# Fitting a helical minibinder to a UBC domain

The surface this binder covers belongs to a UBC core domain-containing protein from Prymnesiophyceae. It runs from a basic helix and loop near the N-terminus, across several strands and a largely nonpolar loop, to the C-terminal helix and tail.

Target sequence: MSAAEERLRNERKAWRKDRPDGFIAKPASKSDGTNDLFKWELKIPAKIGSVWAPGLFSATMTFESNYPERPPAVSFHKIDGQVLFHPNIYPNGGVCLSIINPPESSHGYGKGGTWKPDITIKKVLLALQTFLDEPNVNSPAQQEAYRVYVNDRAEYDRRVKGQVALVERSSLAF

Starting binder, 82 residues: ETEEEEQRRRIREYRREAVRLMRRLIKNFKKLSPEQQEKLMLLILRFLKYERNKEEMSDDDRENFLFEIAYRLKRLIRALNQ

Structure prediction before any mutation:
């Protein structure tokens, strides 16, 4: 069992004993019925009072074999074939967030990542919840969402509420 | 107590909570908006589907389902109290 596997098993155990309300994080199932500890399926609840409320947003978290030396990667799932509407989510669903980037970030623009090996999956999930409400205008990843966010907050809010309605309808499908 | 036994206890606790919340929402059905009534009915149908199919689910999937359903029911309870 690798050091990464041991760390991930311990984090799964800790998570199951002390999960924040509304959050889901579990290893994905492989086709043979076993768990893939290096790929977790997530559900991230919006904060109470948020324009994203009461949405519960699906994402995938993946880990490299040298975790926790390298941060996890997170991608939000598409809604009706469309990327989640957010300025810091890439068109492929990938999340641009400093807590999951290493400090030695390649360009040195004074905004290196803040990943540290002692950061837990729980801390990343809580940060993802805050991320929904707090776009970073200095790191545009999705041009249409960025443009609407900076130019027309009322339209941004309408677009977000539309996405929330779709997520809620899909999640409740019988 | 083993990790497996702890998980089965949490599954029982979450299920009990979900049932309690559903009973409270049903008791107050007329106080809910039409949209909230529809959400409650869909959550009850999902819970009943879970009950029919749970023997085919892993304990992890059971735990996560029940945790999520209880969370969504708690959100409806908050709307009822406003």
């Amino acid at each position: 069992m690798s050091a990464a596997e041991e760390r991930l098993r311990n984090e799964r155990k800790a998570w199951r004993k002390d999960r924040p309300d509304g959050f889901i994080a579990k290893p994905a199932s492989k086709s043979d019925g076993t768990n893939d500890l290096f790929k977790w399926e997530l559900k991230i609840p919006a904060k109470i009072g948020s324009v994203w409320a009461p949405g519960l947003f699906s994402a995938t978290m993946t880990f490299e074999s040298n975790y926790p030396e390298r941060p996890p990667a997170v991608s939000f799932h598409k809604i009706d074939g469309q990327v989640l509407f957010h300025p810091n989510i890439y068109p492929n669903g990938g999340v641009c967030l400093s807590i999951i980037n290493p400090p030695e970030s390649s360009h040195g623009y004074g905004k290196g990542g803040t990943w540290k090996p002692d950061i837990t999956i729980k801390k990343v999930l809580l940060a993802l919840q805050t991320f929904l409400d707090e776009p970073n205008v200095n790191s545009p990843a999705q041009q249409e969402a960025y443009r609407v966010y900076v130019n027309d907050r009322a339209e941004y809010d309408r677009r977000v509420k539309g996405q929330v309605a779709l997520v809620e309808r899909s999640s409740l499908a019988f | 107590e083993t990790e497996e036994e702890e998980q089965r206890r949490r599954i029982r606790e979450y299920r009990r909570e979900a049932v309690r919340l559903m009973r409270r929402l049903i008791k107050n059905f007329k106080k809910l908006s039409p949209e909230q009534q529809e959400k409650l009915m869909l959550l009850i149908l999902r819970f009943l589907k879970y009950e029919r199919n749970k023997e085919e689910m892993s304990d992890d999937d059971r735990e996560n389902f029940l945790f999520e359903i209880a969370y969504r029911l708690k959100r409806l309870i908050r709307a009822l109290n406003q």

The binder's third helix makes most of the contacts, while its first meets the basic stretch and its second the tail. Each trial mutates the incumbent, the best binder so far, and is compared with it. All structures and changes in binding here come from computation, not experiment.

1. R75K is predicted to bind worse. In the third helix, Arg75 rests against the target's Pro54. Lysine keeps that contact and adds a hydrogen bond to the proline's backbone, so the contacts alone don't explain the decline. Arginine stays.

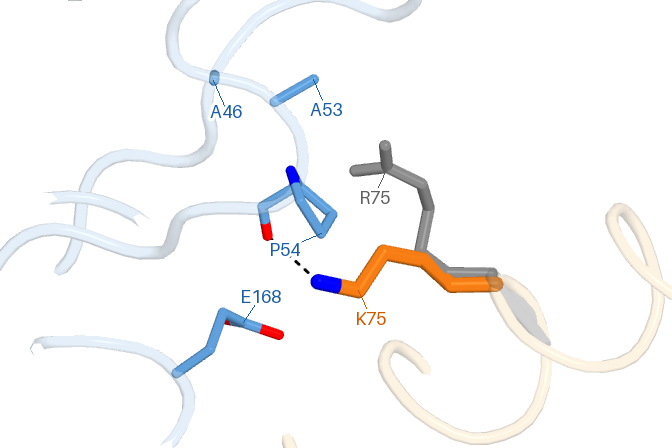
R75K near the target's Ala53 and Pro54, with the old side chain gray, the new one orange and target residues blue. In every panel, a dashed line is a polar contact in that particular model; only those that persist from model to model count as bonds in the text.

2. Q7V with R46K ranks higher and becomes the incumbent. In the first helix, valine gives up glutamine's hydrogen bond to the target's Arg16 and only grazes it. In the second, lysine copies arginine, bonding to the backbone of the target's Ser171 and lying against Leu172. No new contact accounts for the gain, and neither mutation can claim it alone.

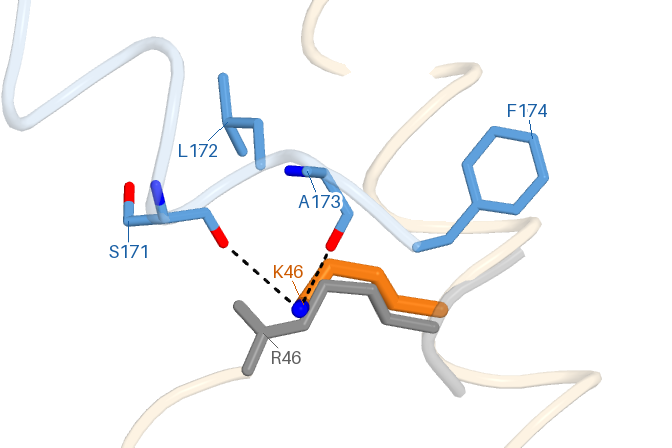
R46K beside target residues Ser171 to Phe174.

3. E68H with R78M underperforms badly in silico and is dropped. The binder's Glu68 had formed a salt bridge with the target's Lys43 and touched Leu56, while Arg78 leaned on the target's Ile48. The mutant has no reliably modelled placement. Losing the charge pair is a plausible cause, though methionine may contribute.

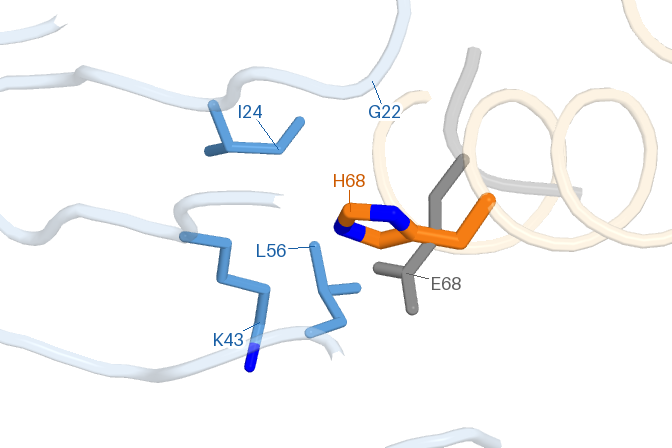
E68H among the target's Ile24, Lys43 and Leu56.

4. L43I leaves predicted affinity about level, so the incumbent stands. This second-helix leucine sits against the target's Leu172. Isoleucine hardly reaches it, but the binder's Arg72 picks up a contact there, perhaps compensating.

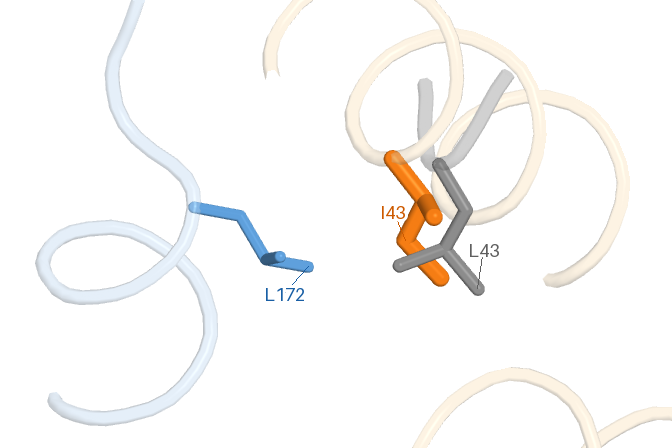
L43I opposite the target's Leu172.

5. E3A with K49E ranks lower and is discarded. The binder's Glu3 and Lys49 only brush the target's Lys13 and Phe174, respectively, and neither replacement holds a contact. The binder's Lys46 now touches Phe174. Such small changes explain little, although removing an acid near the basic helix could matter.

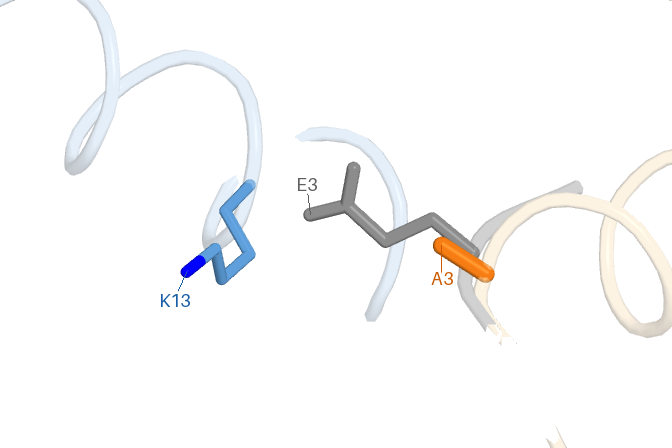
E3A near the target's Lys13.

6. E63K is predicted to bind far worse, and glutamate stays. In the third helix, Glu63 forms a salt bridge with the target's Arg19. With lysine there, the complex cannot be modelled with confidence. The likely reason is that attraction to this arginine-rich patch becomes repulsion.

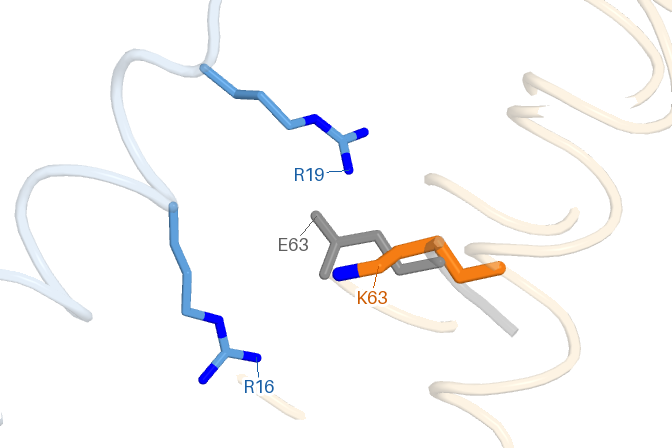
E63K facing the target's Arg16 and Arg19.

7. L45I with R75P lowers predicted affinity and is set aside. Isoleucine keeps the second helix's contact with the target's Phe174, and proline keeps the third's with Pro54. Proline lacks the backbone NH that a helix uses for hydrogen bonding, so strain is a reasonable suspect, but this pair doesn't isolate it.

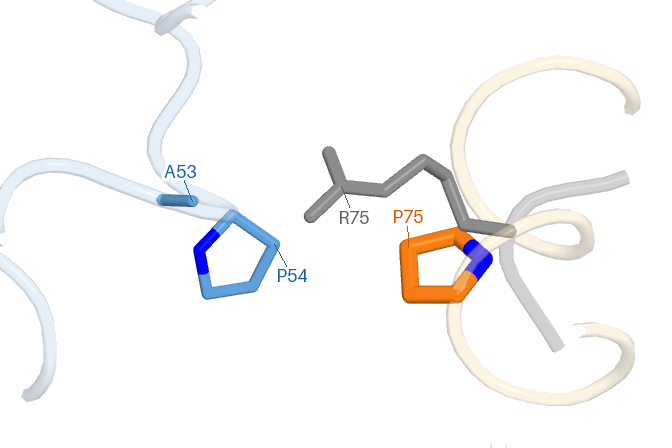
R75P beside the target's Ala53 and Pro54.

8. R78Y outperforms the incumbent in silico and replaces it. Both side chains, near the end of the third helix, lie against the target's Ile48. The partner is unchanged, so the benefit probably comes from covering a nonpolar residue with a broad ring instead of a flexible, charged chain.

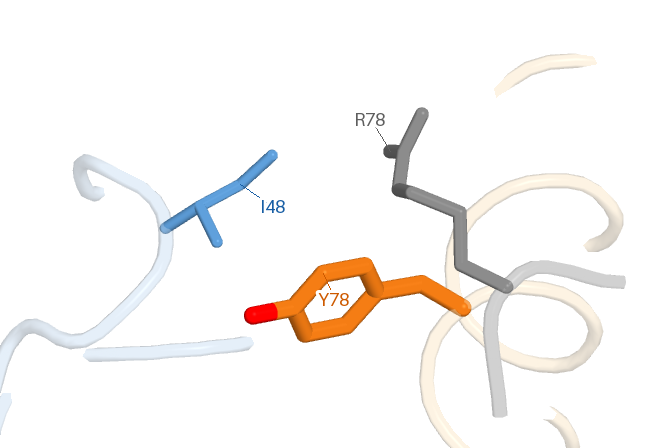
R78Y against the target's Ile48.

9. K74H with Y78V ranks far lower and is not kept. Histidine loses lysine's salt bridge to the target's Asp21, and valine no longer holds Ile48. The binder's Arg75 also leaves the target's Pro54. This end of the third helix seems to lose its grip, though the blame can't be divided.

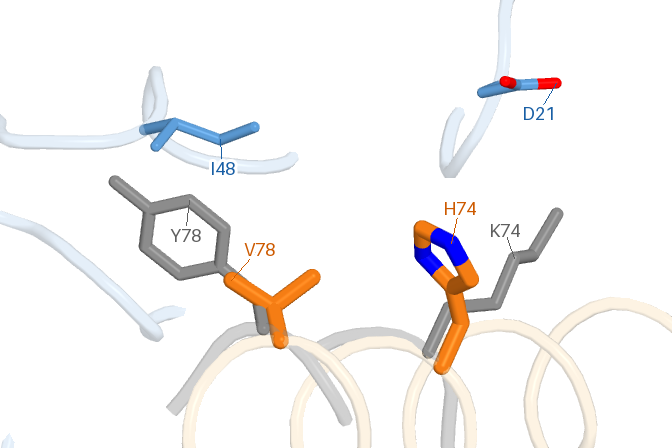
K74H and Y78V with the target's Asp21 and Ile48.

10. F67V with R75Y is predicted to bind better, and both carry forward. The binder's Phe67 lay across the target's Arg19, Asp21 and Gly22, whereas the smaller valine meets Gly22 and Ile24. Tyr75 keeps the target's Pro54 and extends to Ile48 and Ala53. Elsewhere, the binder's Lys39 reaches the target's Glu168, while its Glu63 loses a salt bridge to Arg16. Wider coverage of the nonpolar loop is an appealing explanation, but valine may share the credit.

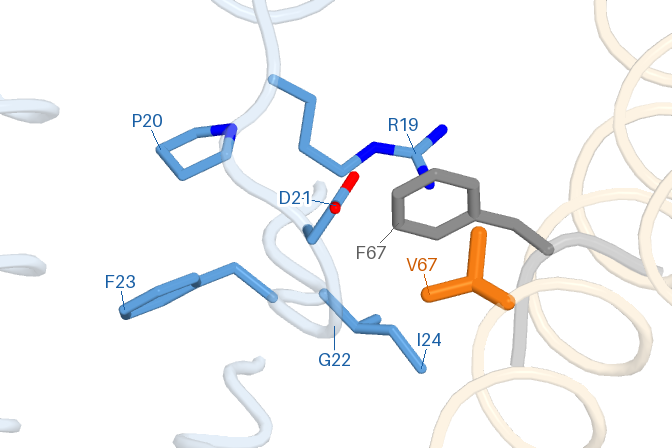
F67V over the target's Arg19 to Ile24.

11. L45E with Y75L gives much lower predicted affinity and is rejected. Glutamate abandons the target's Phe174, which leucine had covered. At binder position 75, leucine retains the target's Pro54 but not Ile48 or Ala53. Nonpolar contact shrinks at separate sites, and either loss could be costly.

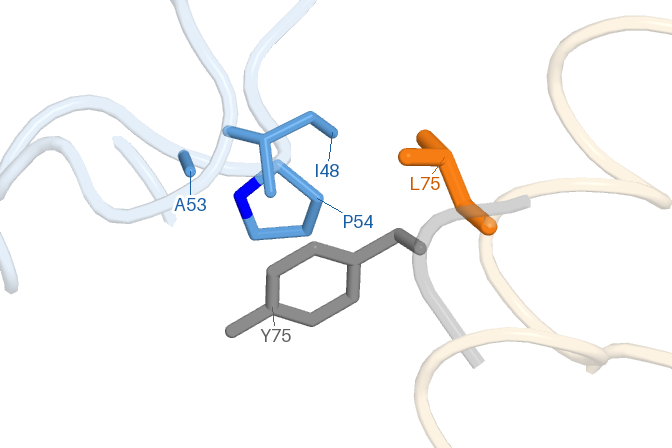
Y75L beside the target's Ile48, Ala53 and Pro54.

12. E6A with R72H ranks higher, making a new incumbent. The binder's Glu6 had no lasting partner, but alanine nestles against the target's Lys17, and Glu1, Glu3 and Val7 of the binder gain contacts along the same basic helix. Arg72 had touched the target's Glu168 and hydrogen-bonded to Ser171 and the Pro54 backbone. Histidine trades these for contact with Leu56. Closer seating of the first helix may drive the gain, though neither mutation is tested alone.

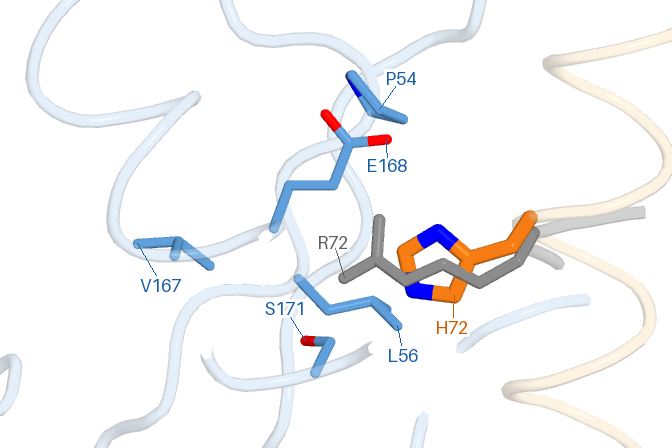
R72H among the target's Pro54, Leu56, Glu168 and Ser171.

13. Y14N with V67S ranks about the same and is not adopted. Asparagine loses the first-helix tyrosine's hydrogen bond to the target's Asp21, and the binder's Lys74 loses its salt bridge there too. Serine swaps valine's contact with the target's Gly22 for a hydrogen bond to its backbone. Either that compensates, or the Asp21 contacts are worth little.

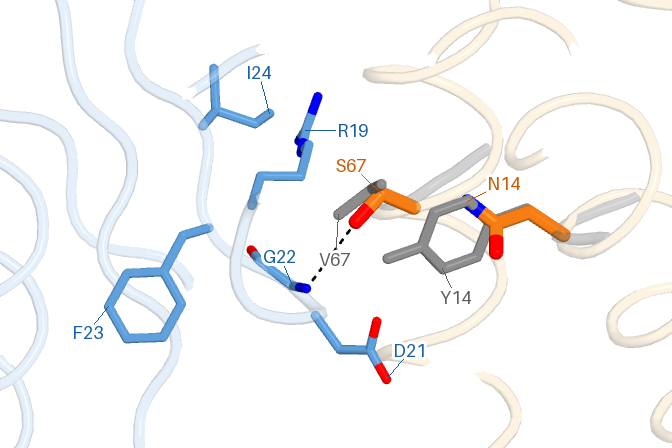
V67S and Y14N near the target's Arg19, Asp21 and Gly22.

14. E63K with Y71R is predicted to bind much worse, and the incumbent stays. The binder's Glu63 had paired with the target's Arg19. Tyr71 had fitted among the target's Pro45, Ile48, Pro54 and Leu56, hydrogen-bonding to the backbones of Ala46 and Gly55. No dependable binding geometry emerges for the mutant. Because E63K alone did similar damage earlier, the cost of Y71R remains unknown.

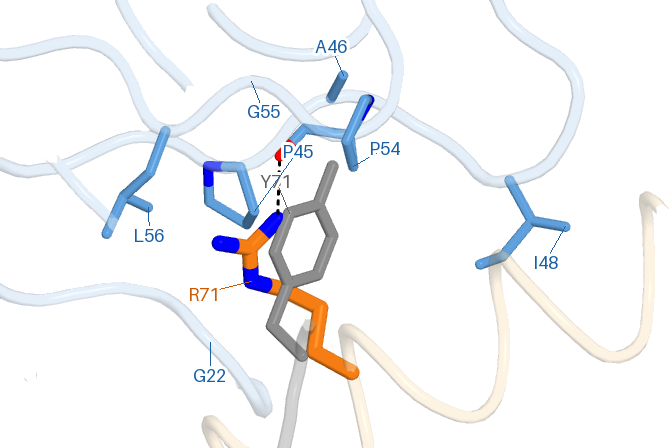
Y71R amid the target's Pro45, Ile48, Pro54 and Leu56.

15. A6Y with L43V underperforms in silico and is left behind. Tyrosine keeps alanine's contact with the target's Lys17 and adds a hydrogen bond to its backbone, but the binder's Glu1, Glu3 and Val7 lose contacts nearby. Valine scarcely reaches the target's Leu172, which the binder's His72 now meets. Since isoleucine loosened that contact harmlessly, the likelier problem is a bulky ring propping the first helix away.

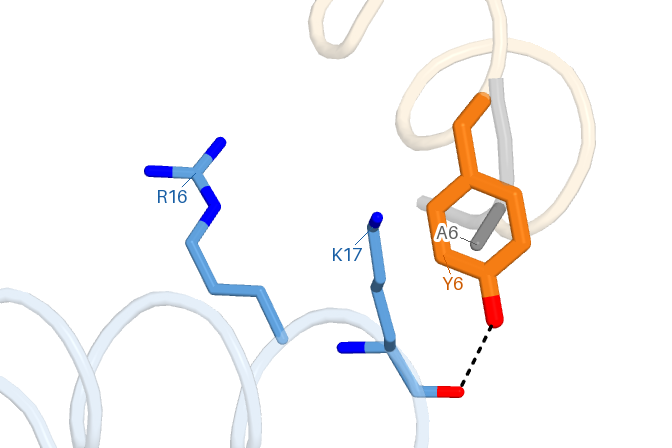
A6Y beside the target's Arg16 and Lys17.

16. K46R with K74I makes little difference to predicted affinity, so both lysines remain. Arginine keeps the hydrogen bond to the target's Ser171 backbone but loses the one to Ala173, along with the Leu172 contact. Isoleucine exchanges a salt bridge with the target's Asp21 for contact with Ile48. The changes may be minor or may cancel.

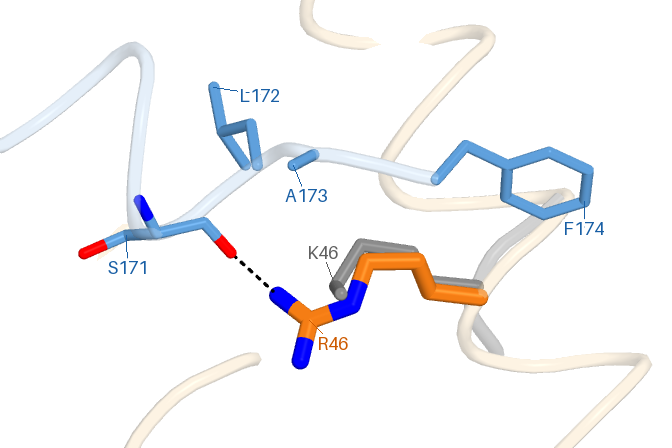
K46R along target residues Ser171 to Phe174.

17. L43A with E63D ranks roughly level and is not carried forward. Alanine all but loses the target's Leu172, which the binder's Leu42 takes up. Aspartate is shorter than glutamate but preserves the salt bridge to the target's Arg19, where the binder's Tyr14 gains a hydrogen bond and Asn64 loses one. Charge seems to matter more than length at position 63.

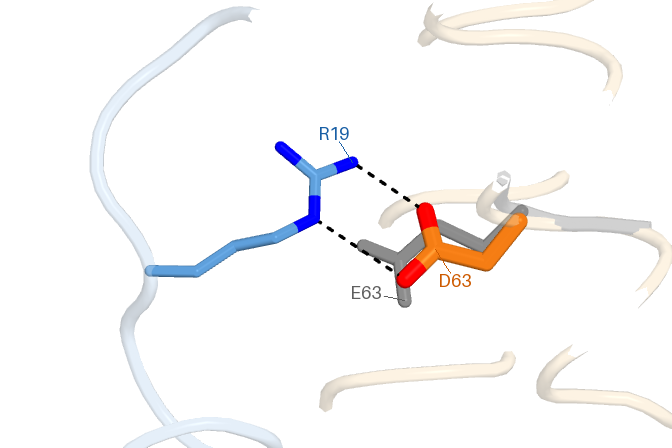
E63D facing the target's Arg19.

The best design overall comes from trial 12 and carries E6A, Q7V, R46K, F67V, R72H, R75Y and R78Y. It is predicted to bind far better than the starting binder, with a confidently modelled interface.

Final binder: ETEEEAVRRRIREYRREAVRLMRRLIKNFKKLSPEQQEKLMLLILKFLKYERNKEEMSDDDRENFLVEIAYHLKYLIYALNQ

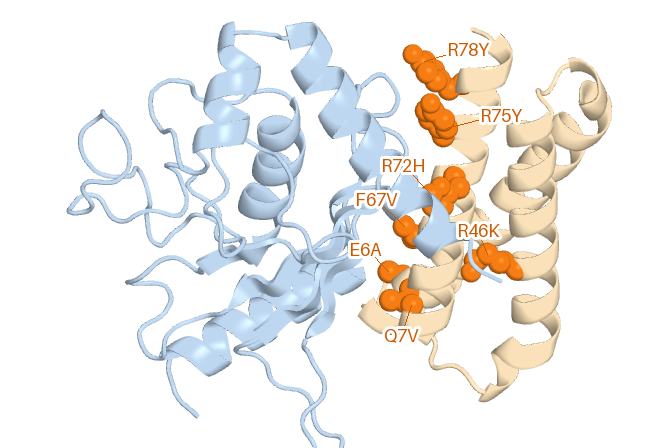
The final complex, with the target pale blue, the binder pale orange and side chains that differ from the start as orange spheres.

What does this target want? The predictions favor a third helix that offers acids to the basic surface and rings to the nonpolar loop. An acid at binder position 63, facing the target's Arg19, has the clearest support. The binder's Asp60, Asp61 and Glu68 also pair with positive charges, though none is tested alone. Tyrosines at binder positions 71, 75 and 78 cover the target's loop around Ile48 and Pro54, with a benefit isolated only at 78.

The predictions also lean toward a small residue at binder position 6, a nonpolar one at 45 against the target's Phe174, and lysine or arginine at 46 to bond with the tail's backbone. Positions 43, 67 and 74 look more forgiving. They argue most strongly against lysine at 63 and, on evidence from paired mutations, against losing the acid at 68, shrinking the rings at 75 and 78, or putting proline in the third helix.